Substitutions in a nanobody against a Burkholderiales cupin

Our target is a cupin from Burkholderiales, with this sequence: MALKHLAPGEMAHAGPLGDALPTTRTYTLVRTDDLQVFRLVLRAGVDLAEHSVPGAMVFHCIEGEVIFRAPGCNLRMRAGDLTHVGASTPHSVHAVTDMSALVTVLGHAPVSPPAPLKENNT

Our starting nanobody, numbered sequentially along its chain, is: QVQLQESGGGLVQAGGSLRLSCTASGRTDSIWYMGWFRQAPGKDREFVAAILWILGTTDNAGSVKGRFTISRDNAKNTVYLQMNSLKPEDTAVYYCAARDINSRSPSGDFDYWGQGTQVTVSS

Every structure and every effect on binding here comes from computation rather than a laboratory test.

We begin with I101L, in CDR3. Of the two, the starting design and the variant, the better predicted binder is the starting design, so it remains our incumbent, the best so far. Its I101 packs against target T26, L40 and L42, whereas the variant has no reliable pose. Leucine is similarly hydrophobic but branches farther from the backbone, so shape may matter here.

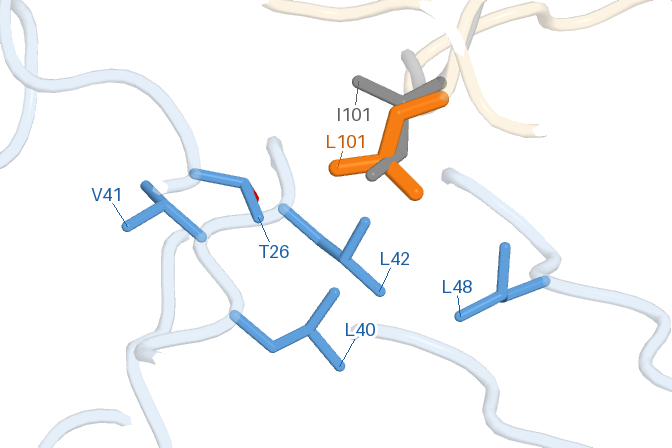
I101L beside target T26, L40 and L42, with the old side chain gray, the new one orange and target residues blue. Here and below, any dashes link polar atoms that lie close in one sampled model; only those that persist from model to model count as bonds in the text.

Next is T57L, in CDR2. Relative to the incumbent, it is predicted to disfavor complex formation, and we drop it. The threonine only grazes target S52, V53, P54 and P110, and with leucine the binder cannot be placed confidently. Perhaps this edge suits a small polar residue better.

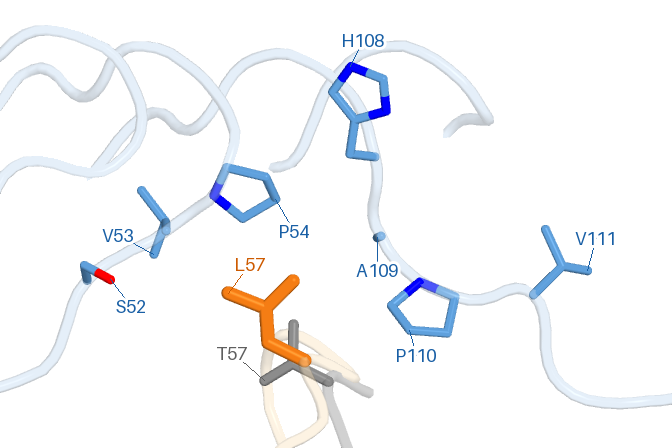
T57L with target S52, V53, P54 and P110.

Now T58K, also in CDR2. My guess from the prediction is that it leaves binding about unchanged, so the incumbent stays. The threonine brushes target S112, while lysine finds no lasting partner. The pose shifts, with binder N102 gaining target L42 and binder L52 losing target H51, changes that may offset each other.

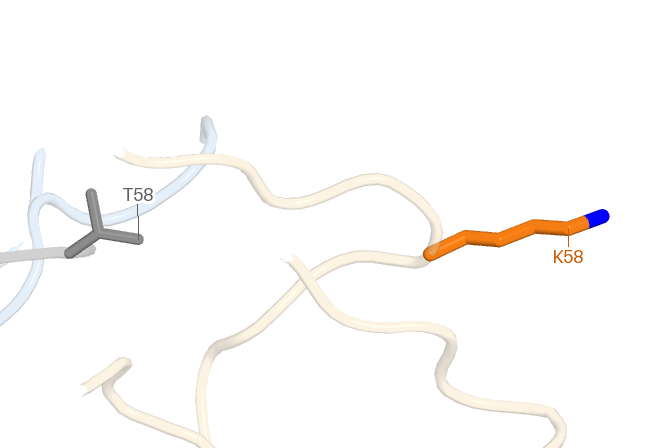
T58K, with the old binder laid onto the new pose and no target residue close enough to draw.

If we give the binder D29E, in CDR1, it is expected to bind worse, so we keep the aspartate. That residue lightly touches target R25. Glutamate offers the same charge on a longer arm, yet yields no dependable pose, and the contacts don't tell us why.

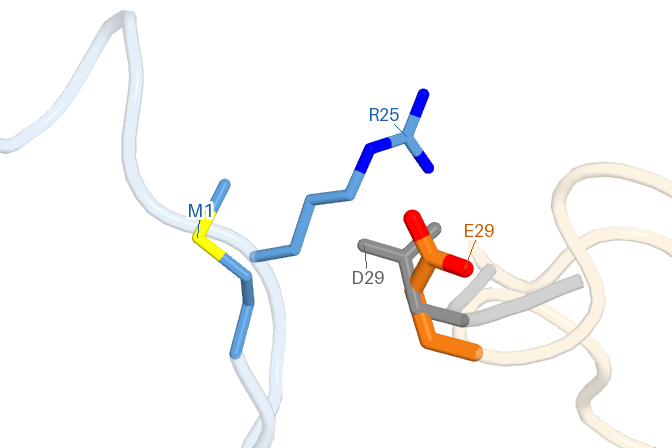
D29E with target M1 and R25.

Once we make S30D, next door in CDR1, the binder is predicted to grip more tightly, and this becomes the incumbent. Serine only skims target R25, but aspartate packs against it and forms a salt bridge. Pairing that positive charge is the likely benefit, especially with the binder's own positive R27 nearby.

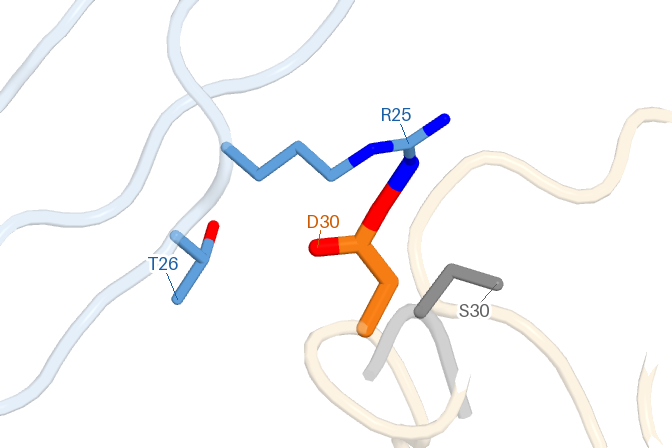
S30D with target R25 and T26.

This round makes L55K, in CDR2. Between incumbent and variant, the incumbent is by far the better predicted binder, and it stays. Leucine rests on target F38 and V53, and lysine leaves no trustworthy pose. Burying a charge against those nonpolar side chains is presumably costly.

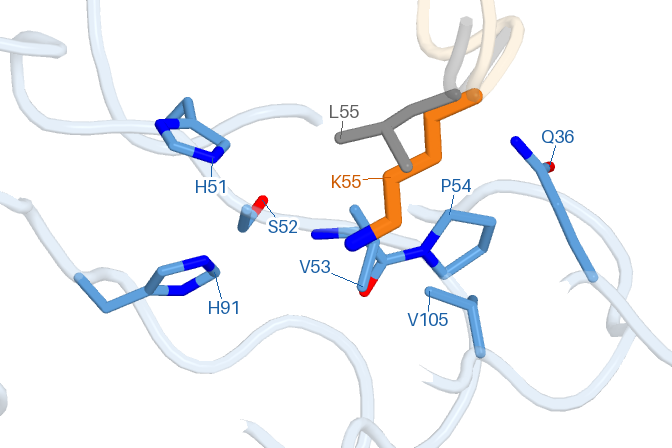
L55K laid onto the earlier design's pose, with target Q36, V53 and V105.

We turn to D59Y, in CDR2. In the prediction it favors complex formation, and it joins S30D in the incumbent. Aspartate has no steady partner, whereas the longer tyrosine hydrogen-bonds to the backbone of target S52.

The pose also moves. Binder W32 gains packing on target F38 and L40, and binder I54 on target T26. Meanwhile, binder W32 and L52 leave target H51, and binder I54 loses a backbone hydrogen bond to target Q36. The benefit could come from the new bond, the tryptophan's more hydrophobic seat, or both.

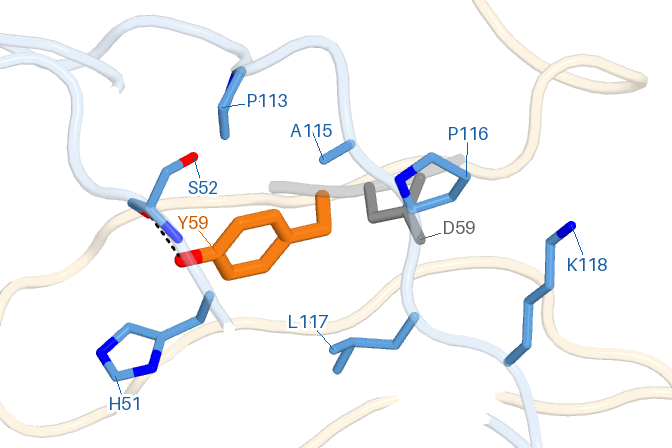
D59Y with target H51, S52 and P116.

Next comes T57P, in CDR2. Going by the prediction, my guess is that it weakens binding, so threonine stays. Threonine now packs on target P54, and proline adds target V53. But binder W32 leaves target F38 and L40, returning with binder L52 to target H51. Binder I54 trades packing on target Y27 for its old bond to target Q36. Like leucine, proline lacks the hydroxyl, and its rigid ring may also disturb the loop.

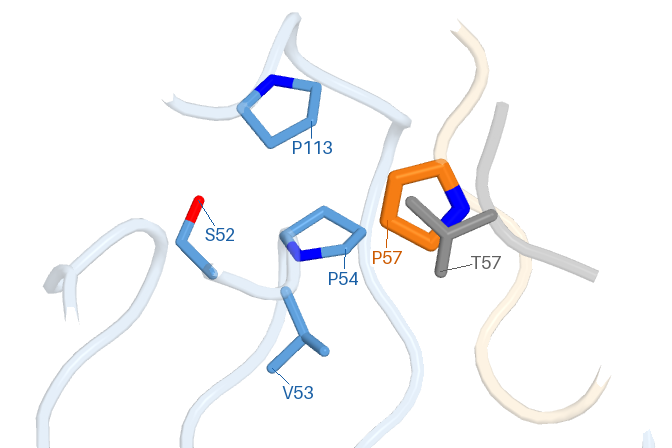
T57P with target S52, V53 and P54.

We try L55K on the current incumbent. With it, the binder is expected to bind far worse, and we discard it. Here the leucine packs on target Q36, F38 and V105, and makes a backbone hydrogen bond to target R31. Lysine again gives no credible pose, plausibly because it brings charge to a largely nonpolar patch, near a positive arginine.

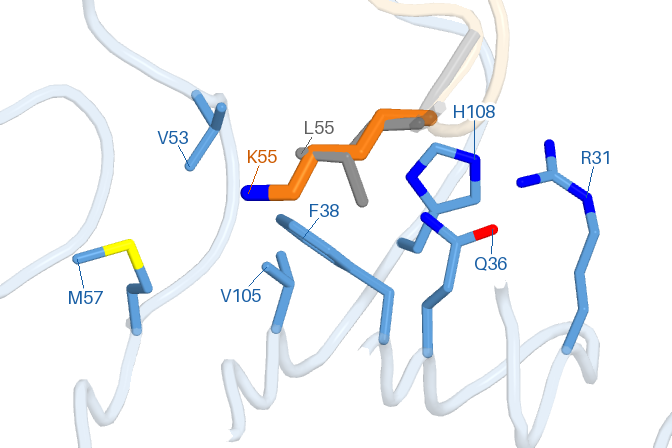
L55K laid onto the earlier design's pose, with target R31, Q36, F38 and V105.

With R104K, in CDR3, the modelled grip is about as tight as the incumbent's, so we keep arginine. Both side chains lie against target V46, but only arginine hydrogen-bonds to the backbone of target A44. That bond seems to contribute little.

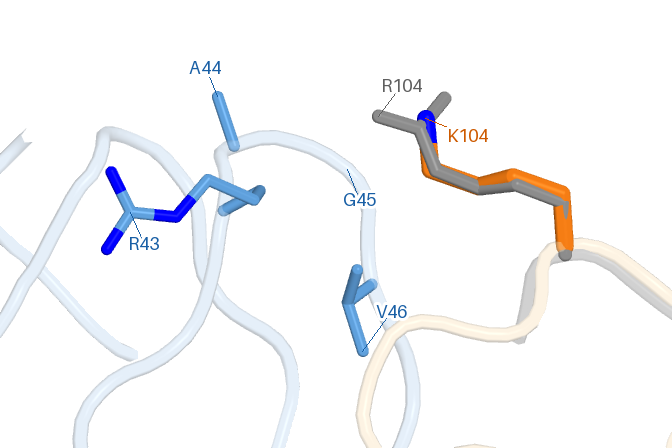
R104K with target A44 and V46.

Now take A50G, in CDR2. Of the pair, the incumbent is predicted to bind better, and we retain it. Neither residue has a steady hold on the target. Yet binder D30 stops packing on target R25, and binder W32 swaps target F38 and L40 for H51. Removing the methyl group may loosen the support beneath the binding loops.

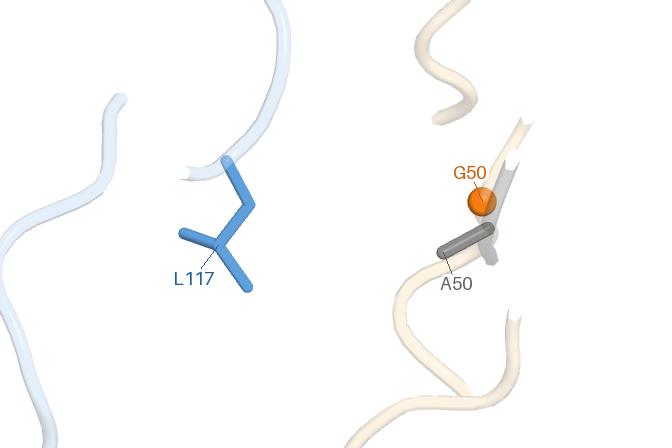
A50G with target L117.

This round brings G108N, in CDR3. Relative to the incumbent, it seems to leave predicted complex formation unaffected, and we pass on it. Glycine has no consistent contact, while asparagine just reaches target A49 and L117, and binder R104 slips off target V46. Such glancing contacts probably count for little.

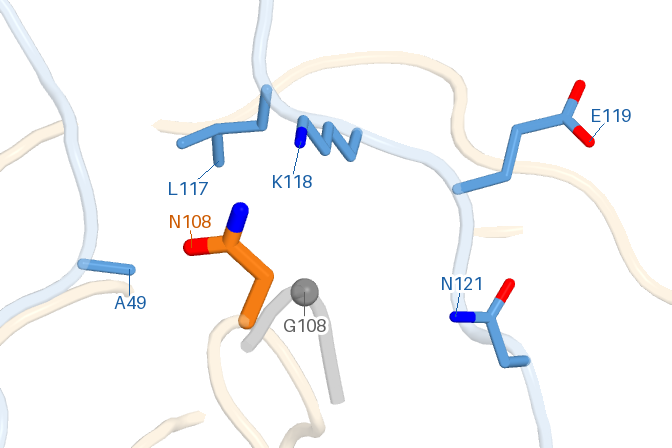
G108N with target A49 and L117.

We move to Y33P, in CDR1. My reading of the prediction is that it greatly weakens binding, so tyrosine stays. The tyrosine only brushes target H51, and proline makes no stable contact. The pose shifts, with binder W32 leaving target F38 and L40, and binder I54 leaving target Y27. Binder W32 and L52 return to target H51, and binder I54 bonds to target Q36 again. Proline removes both a large ring and a backbone hydrogen-bond donor, which may unsettle the neighboring tryptophan.

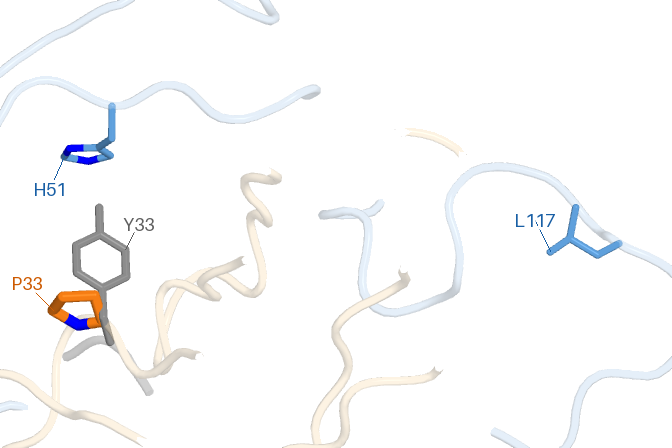
Y33P with target H51 and L117.

If the binder receives N102Q, in CDR3, it is expected to bind better, and we carry this forward with S30D and D59Y. Asparagine hydrogen-bonds to the backbone of target R43 and packs on target R43 and V46. Glutamine keeps the R43 contacts, adds a bond to the backbone of target V41, and packs on target L42 in place of V46. Binder R104 also loses target V46. The extra methylene apparently lets the amide reach more of the strand's backbone.

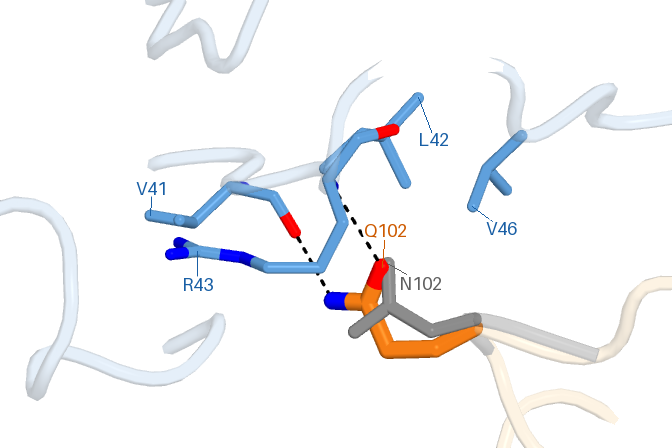
N102Q with target V41, L42, R43 and V46.

Once L55K is made in this incumbent, the predicted grip is far looser, and leucine stays. It sits against target Q36, F38, V53 and V105, while the lysine variant again cannot be placed with confidence. The gains elsewhere don't appear to make up for a charge in this patch.

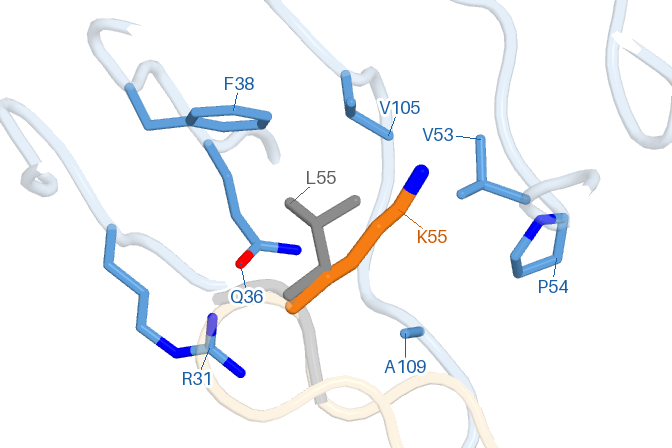
L55K laid onto the earlier design's pose, with target Q36, F38, V53 and V105.

Next is S107N, in CDR3. Neither incumbent nor variant is clearly the better predicted binder, so serine remains. The pose shifts, but both small polar residues merely skim target A49, suggesting that this position bears little load.

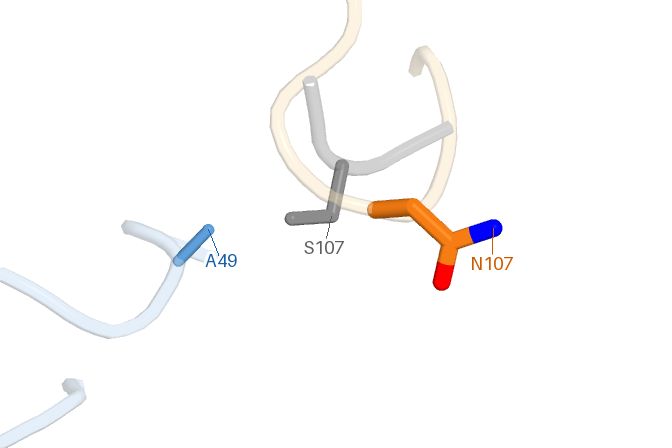
S107N with target A49.

Now T58S, in CDR2. Compared with the incumbent, it leaves modelled complex formation much the same, and we keep threonine. The threonine has no regular partner at this stage, and serine grazes target P113 in a shifted pose. Together with the lysine result, this suggests a tolerant, peripheral position.

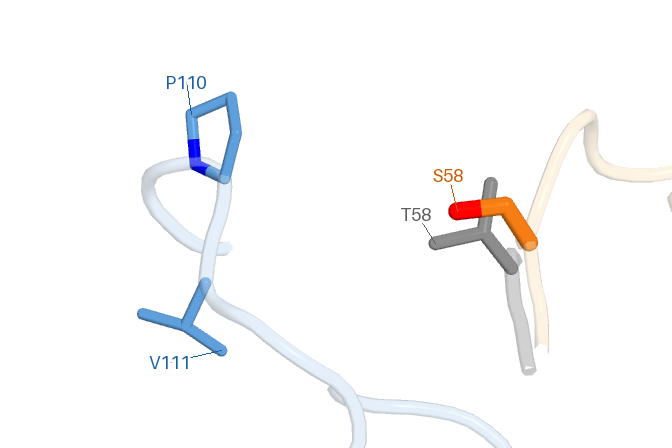
T58S with target P110 and V111.

Our best design therefore carries S30D, D59Y and N102Q. It is predicted to bind far better than the start, with moderate confidence in the modelled interface. Its sequence is: QVQLQESGGGLVQAGGSLRLSCTASGRTDDIWYMGWFRQAPGKDREFVAAILWILGTTYNAGSVKGRFTISRDNAKNTVYLQMNSLKPEDTAVYYCAARDIQSRSPSGDFDYWGQGTQVTVSS

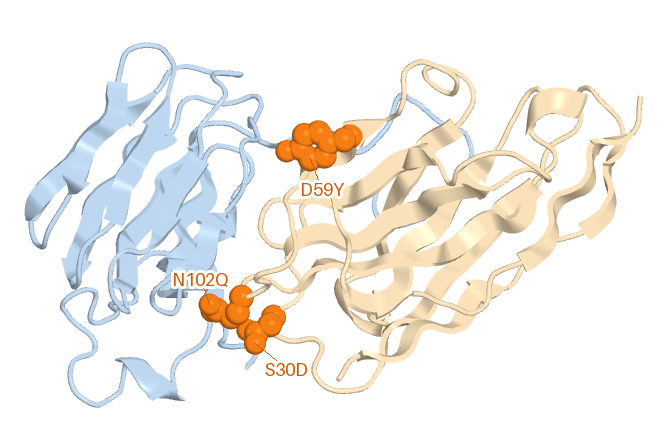
The whole final complex, with the target pale blue, the binder pale orange and the side chains that differ from the start as orange spheres.

So what does this target want? The predictions favor a hydrophobic center on its strands. Binder W32 covers target F38, L40 and L48, binder I54 meets target Y27 and F38, and binder L55 rests on target Q36, F38, V53 and V105. Binder I101 lies on target T26 and L42, where isoleucine is preferred to leucine.

Around that center, they favor polar groups with suitable charge and reach: an aspartate at binder position 30 for target R25, a tyrosine at 59 for the backbone of target S52, and a glutamine at 102 for the backbone of target V41 and R43. Binder positions 58, 104, 107 and 108 tolerate the substitutions tried. Binder R27 and R72 remain near like charges, target R25 and R31 respectively, and no round tests changing them.

Above all, the predictions argue against lysine at binder position 55 and proline at 33. They also disfavor glutamate at 29, glycine at 50, and leucine or proline at 57, so even a residue with little direct contact may be worth keeping.